Interviewer: The target is an Hpt domain-containing protein from Clostridium scindens: MSVQEFYESIGVNYTDVLRRLGSEKFIEKYLKKMLDDGNYDILRQAVEKGDFPEAFRASHTLKGICLNLGLSTLSESSSMLTEELRDDPDGKKVRELFAKVEDDYKNITEGIRNILL

The starting binder is a nanobody: DVQLVESGGGLVQPGGSLRLSCAASGDTSNILSMGWYRQAPGKQRELVATIVSPSFIVYADSVKGRFTISRDNAKNTVYLQMNSLRPEDTAVYYCNAFVLQRSGELVNYWGQGTLVTVSS

Predicted starting complex, target first:
């Protein structure tokens, strides 16, 4: 699977990502870094423990990574979770929104592995 | 709007070091990442380093192991520590901030640049 095919599969204009990051080689470096990033695991554990301040920090970082990379599905779900966590989070709502993040994360990282591995 | 001011450029001998600083001001609440690009005469602007968080940093291959990007959140300032400088590092270095605006639009802001010259 090409990098362009991956972005098209998630409804993203690859030319916009390429223009911002300068080359496909840099985009691949970013995508590889995301596979090694620990913020998803931090977020998952924080949600399990009800540590909502920690979950907010991890979710906010994950959102930022996804926006930088144009990973629109995961950026949308992580944005919704980040906003629920920002002020007076409802634990039931947090778990519901995290389930969307988890699903999107698995799909995105599987797609990245199909490019790089 | 976000304003970016670079400093720390100058003339240095090969093997030397410089530290660049870039201070962000204005509406800094939605900065998604900061970074450094450079442009040598007659060349395209290229990414040098980007920092999204302390644990998510990307370097160009040409600078990896010699340059270190870091961020002081309290000052909204990003730094580029440049060690083991080579003549090919000679360029204008530009600070960049990638910002999510209230409209939902993603926008890049750029500083005016700081010149780094590496020569004997």
């Amino acid at each position: 699977m090409s990098v362009q095919e991956f972005y098209e599969s998630i409804g993203v204009n690859y030319t916009d990502v390429l223009r911002r990051l300068g080359s496909e080689k840099f985009i691949e470096k970013y995508l590889k870094k995301m596979l090694d990033d620990g913020n998803y695991d931090i977020l998952r554990q924080a949600v399990e423990k009800g540590d909502f301040p920690e979950a907010f920090r991890a979710s906010h970082t994950l959102k930022g990574i996804c926006l930088n990379l144009g990973l629109s599905t995961l950026s949308e779900s992580s944005s919704m979770l980040t906003e629920e966590l920002r002020d007076d989070p409802d634990g039931k709502k947090v778990r519901e929104l995290f389930a969307k993040v988890e699903d999107d994360y698995k799909n995105i990282t599987e797609g990245i592995r199909n490019i790089l591995l | 709007d976000v304003q970016l001011v670079e400093s720390g450029g100058g003339l240095v001998q090969p093997g030397g070091s410089l530290r660049l600083s870039c201070a962000a001001s204005g509406d800094t609440s939605n900065i998604l990442s900061m970074g450094w690009y450079r442009q040598a005469p007659g060349k395209q602007r290229e990414l040098v380093a980007t920092i999204v968080s302390p644990s998510f940093i990307v370097y160009a291959d040409s600078v990896k192991g010699r340059f270190t990007i870091s961020r002081d959140n309290a000052k909204n300032t990003v730094y580029l520590q440049m060690n083991s400088l080579r003549p090919e590092d000679t360029a204008v270095y530009y600070c960049n901030a990638f910002v999510l605006q209230r409209s939902g639009e993603l926008v890049n802001y750029w500083g005016q640049g700081t010149l780094v010259t590496v020569s004997s």

Where do they meet?

Designer: On a mostly helical target surface, where Phe26, Tyr30, Met34, Ile65 and Leu67 lie among charged and polar residues. All three of the nanobody's CDR loops take part, along with its framework. Numbering is sequential along each chain, not by an antibody scheme. Every structure and outcome here is computed rather than measured.

Interviewer: Each candidate is compared with the best so far, the parent sequence. What does L32G, in CDR1, do?

Designer: Predicted binding is much weaker. The binder's Leu32 rests against target Leu67, whereas glycine only grazes it. Losing the side chain probably removes useful packing and loosens the loop.

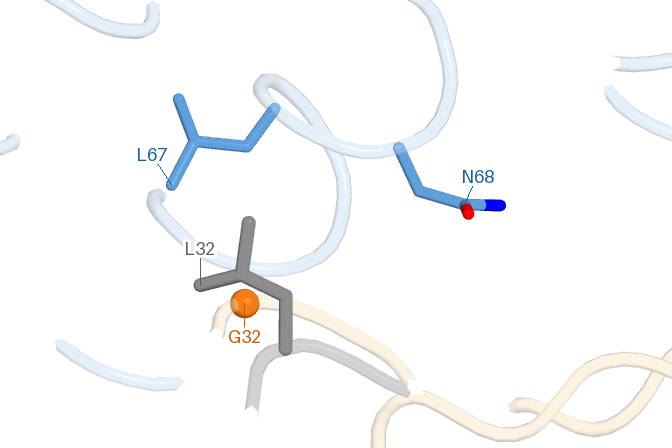
L32G near target Leu67 and Asn68, with the old side chain gray, the new one orange and target residues blue. In every panel, a dashed line is a polar contact in that particular model; some don't hold up in repeat predictions, and the text doesn't count them.

Interviewer: And F56A, in CDR2?

Designer: It is expected to be a far weaker binder. The binder's Phe56 nestles among target Tyr30, Lys33, Met34, Asp37 and Ile65. Alanine yields no reliable docking, presumably because a methyl group cannot fill that space.

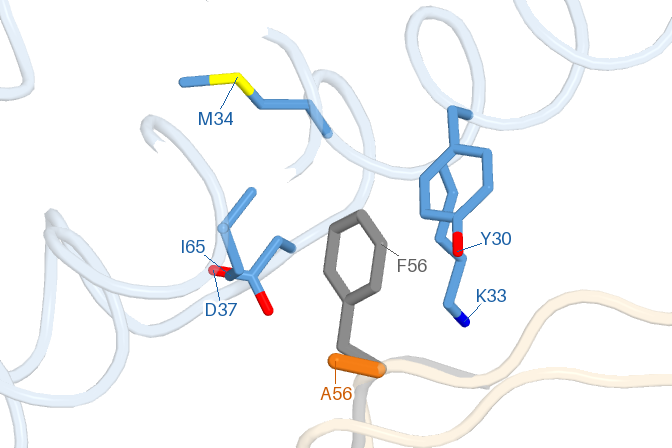
F56A laid onto the parent's pose, with target Tyr30, Met34 and Ile65.

Interviewer: What about S33N+F56V?

Designer: Predicted binding is much weaker, and the docking is uncertain. The pair replaces both the binder's Phe56 ring and its CDR1 Ser33, which hydrogen-bonds to target Asn68, so neither swap can be blamed alone.

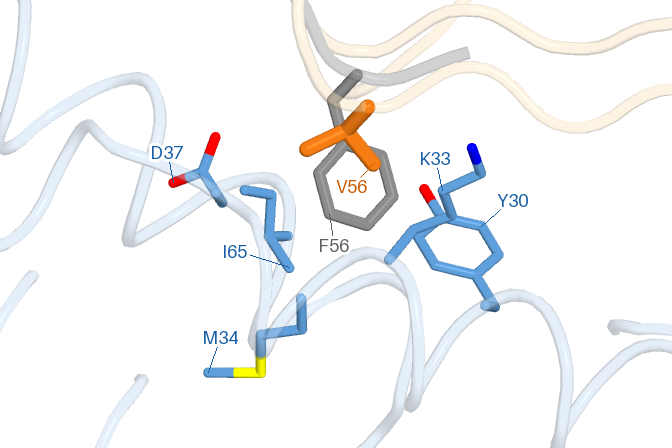
F56V with target Tyr30, Met34 and Ile65.

Interviewer: S55G+F56Y, both in CDR2?

Designer: This is expected to be a weaker binder. Binder position 55 only brushes the target either way. Tyrosine keeps the ring's packing and adds hydrogen bonds to the backbone of target Tyr30 and Met34, so the contacts don't explain the decline.

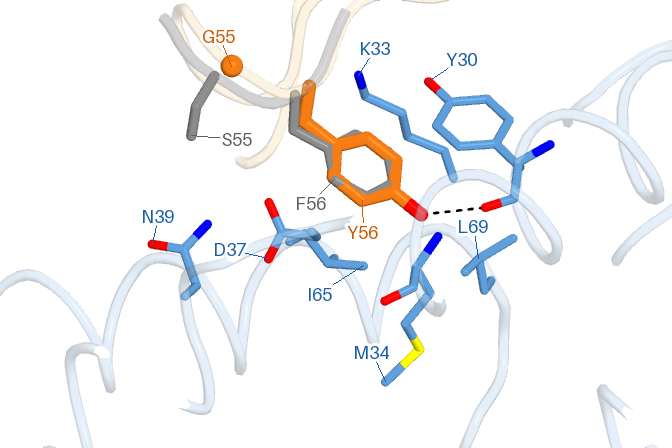
S55G+F56Y with target Tyr30, Lys33, Met34 and Asp37.

Interviewer: And F56N?

Designer: Predicted binding is far weaker, with no dependable placement. A small polar amide is probably a poor substitute for a ring against target Met34 and Ile65.

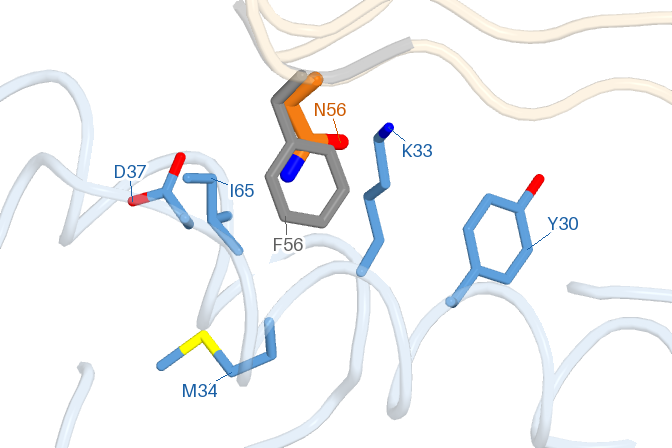
F56N with target Tyr30, Met34 and Ile65.

Interviewer: How does V52I+F56R, in the same loop, fare?

Designer: Expect a much weaker binder, with no trustworthy pose. Both original residues touch target Ile65. Arginine would bring positive charge near target Lys33, and isoleucine adds bulk, but their effects cannot be separated.

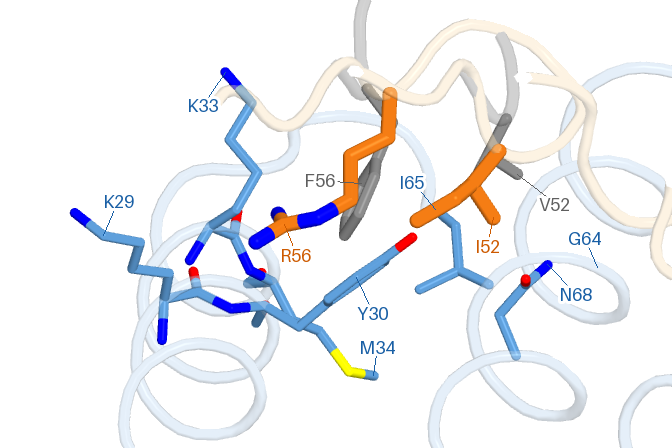
V52I+F56R laid onto the parent's pose, with target Lys33, Gly64 and Ile65.

Interviewer: What happens with S33P?

Designer: Predicted binding is weaker. Proline touches target Asn68 but lacks serine's hydrogen-bonding hydroxyl. The nanobody shifts, gaining a hydrogen bond to target Arg86 while losing the one from its framework Tyr37 to the target's Arg20 backbone. Serine may help set the alignment.

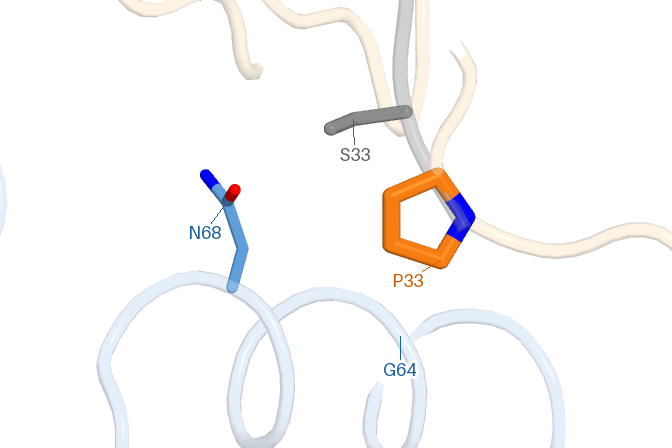
S33P with target Gly64 and Asn68.

Interviewer: T50I, in CDR2?

Designer: Predicted binding is about the same, so the parent sequence stays. Threonine's hydrogen bond to target Tyr30 goes, while isoleucine lies against both that ring and target Phe26. The trade seems even.

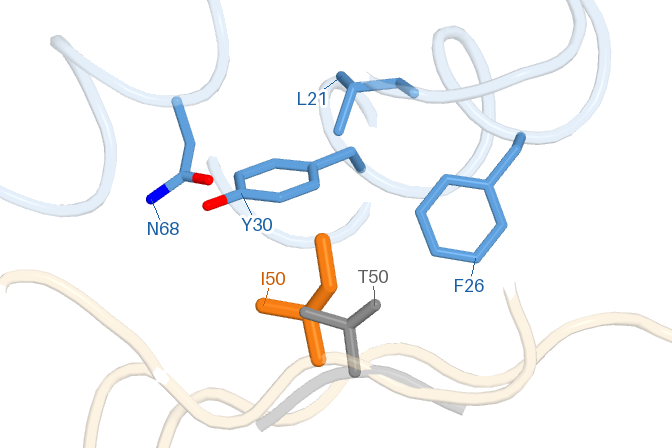
T50I with target Phe26 and Tyr30.

Interviewer: And R102P, in CDR3?

Designer: Predicted binding hardly changes, and the swap is not kept. Neither residue makes a lasting contact with the target.

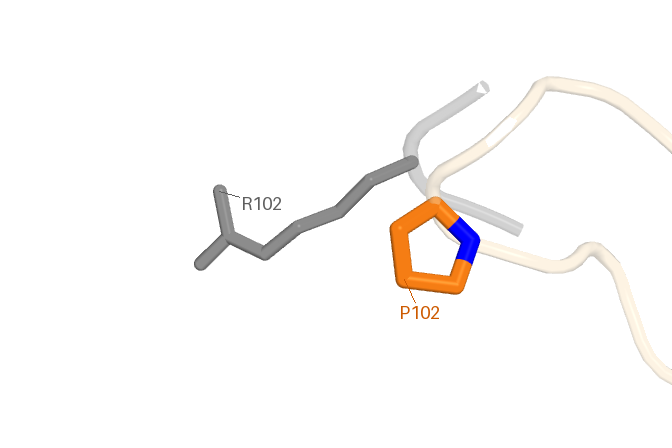
R102P, with no target residue close enough to draw.

Interviewer: What about L100Q, also in CDR3?

Designer: Predicted binding is stronger, and this becomes the parent sequence. Leucine only skims target Lys63 and Leu67, whereas glutamine hydrogen-bonds to Lys63. An amide may suit this charged edge better. Elsewhere, the binder's framework Leu47 gains packing against target Leu21.

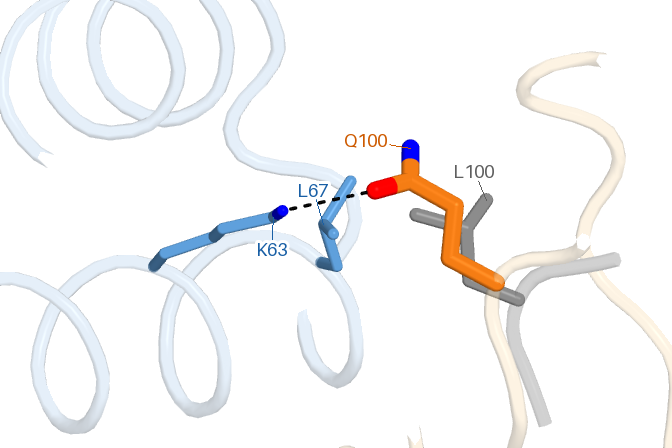
L100Q with target Lys63 and Leu67.

Interviewer: How about V58L, in CDR2?

Designer: It is expected to be a weaker binder. Valine fits against target Phe26, Lys29, Tyr30 and Lys33, but leucine keeps only the aromatic partners. Framework contacts with target Arg20, Leu21 and Lys29 also go, suggesting that the longer side chain disturbs the fit.

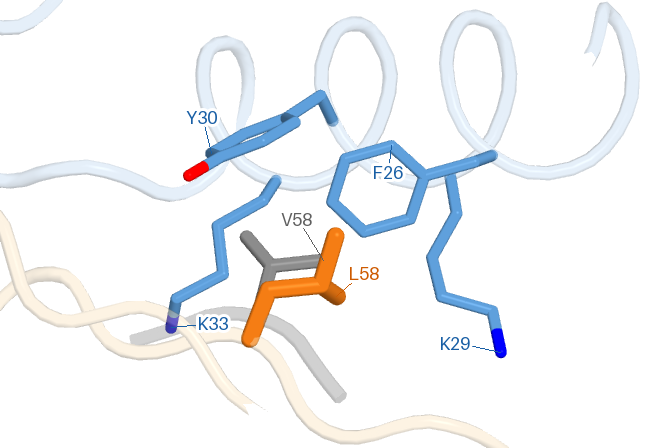
V58L with target Phe26, Lys29, Tyr30 and Lys33.

Interviewer: And F56Y by itself?

Designer: Predicted binding is weaker. The packing and extra backbone hydrogen bonds appear as before, but binder Leu47 leaves target Leu21, and binder Lys64 comes near the like-charged target Lys29. Accommodating the hydroxyl may cost more than its bonds return.

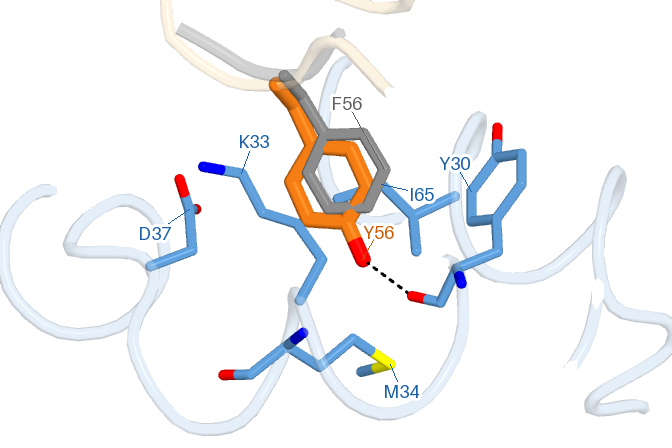
F56Y with target Tyr30, Met34 and Ile65.

Interviewer: N30S, in CDR1?

Designer: Predicted binding is essentially unchanged, and the parent sequence stands. Neither neutral side chain engages the target consistently.

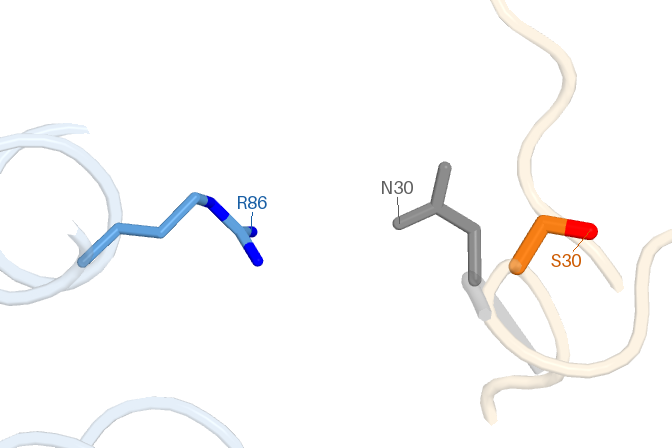
N30S near target Arg86.

Interviewer: What does V58Y do?

Designer: It gives a much weaker predicted binder. Tyrosine loses valine's contact with target Lys33, and framework packing against target Leu21 and Lys29 disappears. As with leucine, the likely trouble is bulk.

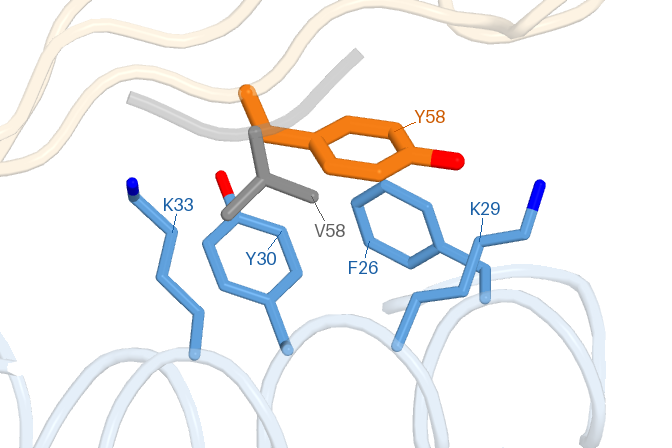
V58Y with target Phe26, Lys29, Tyr30 and Lys33.

Interviewer: And its neighbor, Y59W?

Designer: Predicted binding is weaker. Either ring only brushes target Phe26 and Lys29, but the binder's framework Asp61 stops packing against Lys29. The larger ring may unsettle its surroundings.

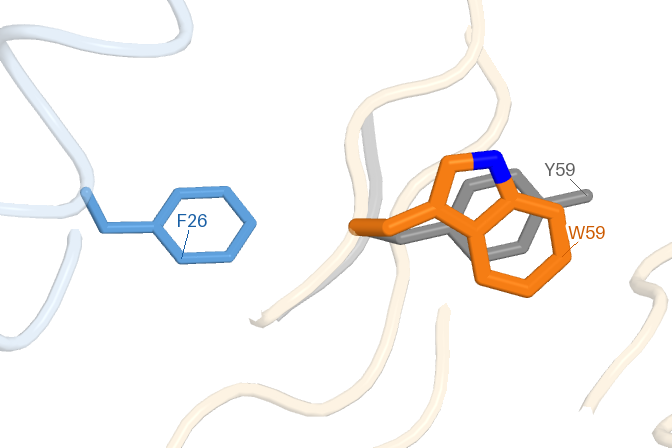
Y59W near target Phe26.

Interviewer: What about V52F+F56N?

Designer: It is expected to be a far weaker binder, and no convincing pose emerges. The binder's Val52 sits against target Gly64, where a ring might crowd. But F56N alone had the same outcome in an earlier parent, so this says little about position 52.

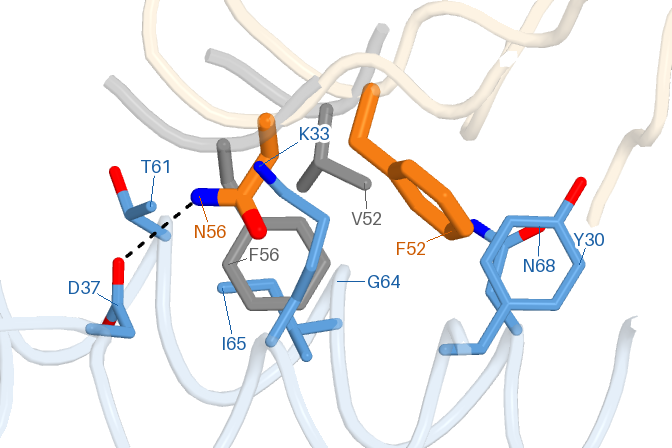
V52F+F56N with target Tyr30, Gly64 and Ile65.

Interviewer: And L32A?

Designer: Predicted binding is stronger, making this the parent sequence. Alanine still packs against target Leu67. Binder Ser55 gains a hydrogen bond to target Asn39, and the backbone of binder Tyr59 gains one to target Lys29. Binder Gln100 exchanges its bond to target Lys63 for packing on Leu67. A methyl group may let the nanobody settle better than leucine does, while keeping the contact and loop restraint that glycine gives up.

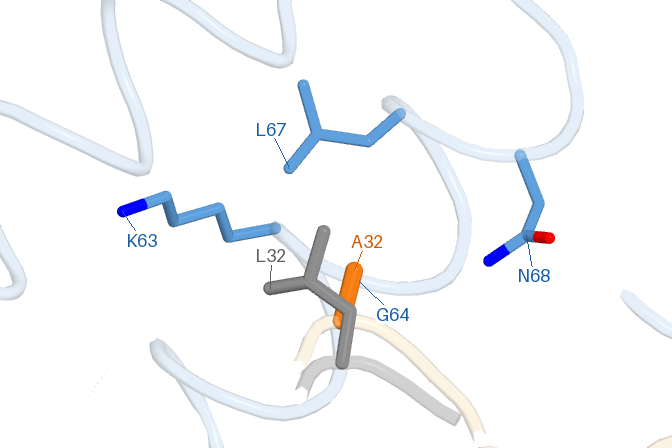
L32A with target Gly64, Leu67 and Asn68.

Interviewer: How does F98R, in CDR3, turn out?

Designer: Predicted binding is much weaker. Phenylalanine lies against target Arg20, Leu67 and Asn68. Arginine instead hydrogen-bonds to Asn68 and the Arg20 backbone, while other packing against target Leu21, Phe26 and Thr61 is lost. Those bonds apparently cannot replace the ring, and positive charge beside Arg20 may hurt.

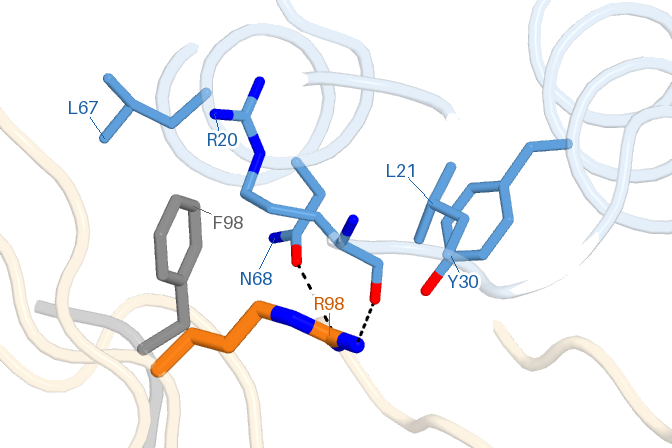
F98R with target Arg20, Leu67 and Asn68.

Interviewer: And N30D+I57T, spanning CDR1 and CDR2?

Designer: This is expected to be a stronger binder, and both swaps are kept. Asparagine only grazes target Arg86, whereas aspartate forms a salt bridge with it, despite the like-charged target Glu83 nearby. Binder position 57 barely reaches target Lys33 either way, and the bond to target Asn39 goes. The salt bridge is a plausible cause, but neither swap appears alone.

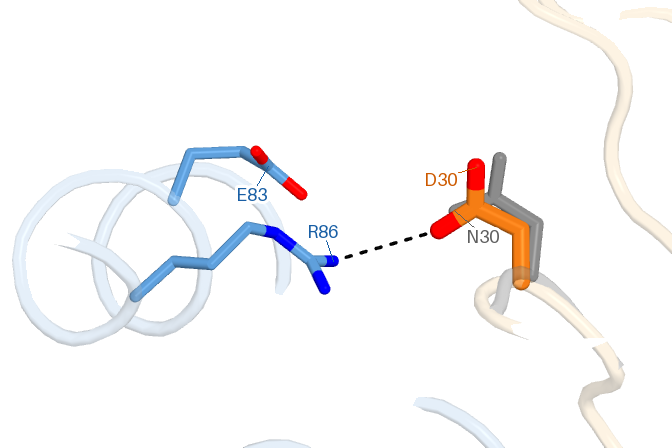
N30D with target Glu83 and Arg86.

Interviewer: Which design is best overall?

Designer: The one with N30D+L32A+I57T+L100Q, whose predicted binding is far stronger than the start's, with a confidently modelled interface: DVQLVESGGGLVQPGGSLRLSCAASGDTSDIASMGWYRQAPGKQRELVATIVSPSFTVYADSVKGRFTISRDNAKNTVYLQMNSLRPEDTAVYYCNAFVQQRSGELVNYWGQGTLVTVSS

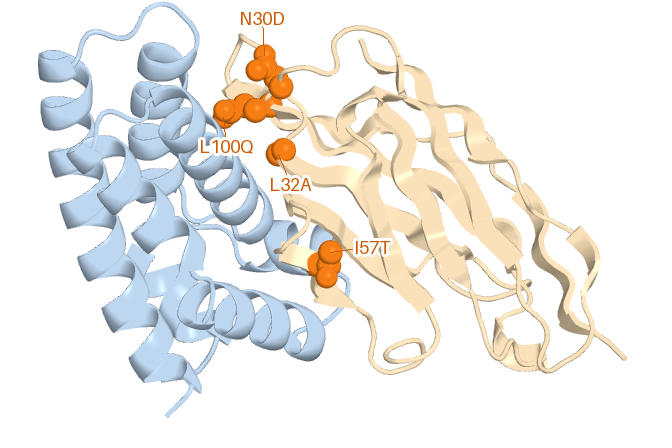
The final complex, with the target pale blue, the binder pale orange and the changed side chains as orange spheres.

Interviewer: What does this target want from a binder?

Designer: The predictions favor phenylalanine at binder position 56, against target Tyr30, Met34 and Ile65, and at 98, against target Arg20, Leu67 and Asn68. Around these rings they favor compact binder residues: Ala32 on target Leu67, Val58 by target Phe26 and Tyr30, and Ser33 bonding to target Asn68.

At the edges, they favor the binder's Gln100 and, less certainly, its Asp30 facing target Arg86. The binder's framework also contributes, with Tyr37 bonding to the target's Arg20 backbone, Leu47 on target Leu21 and Phe26, and Asp61 pairing with target Lys25 and Lys29.

They argue against replacing either phenylalanine, adding bulk at binder positions 58 or 59, and putting glycine at 32 or proline at 33. Extra hydrogen bonds do not ensure stronger predicted binding when the surrounding fit suffers.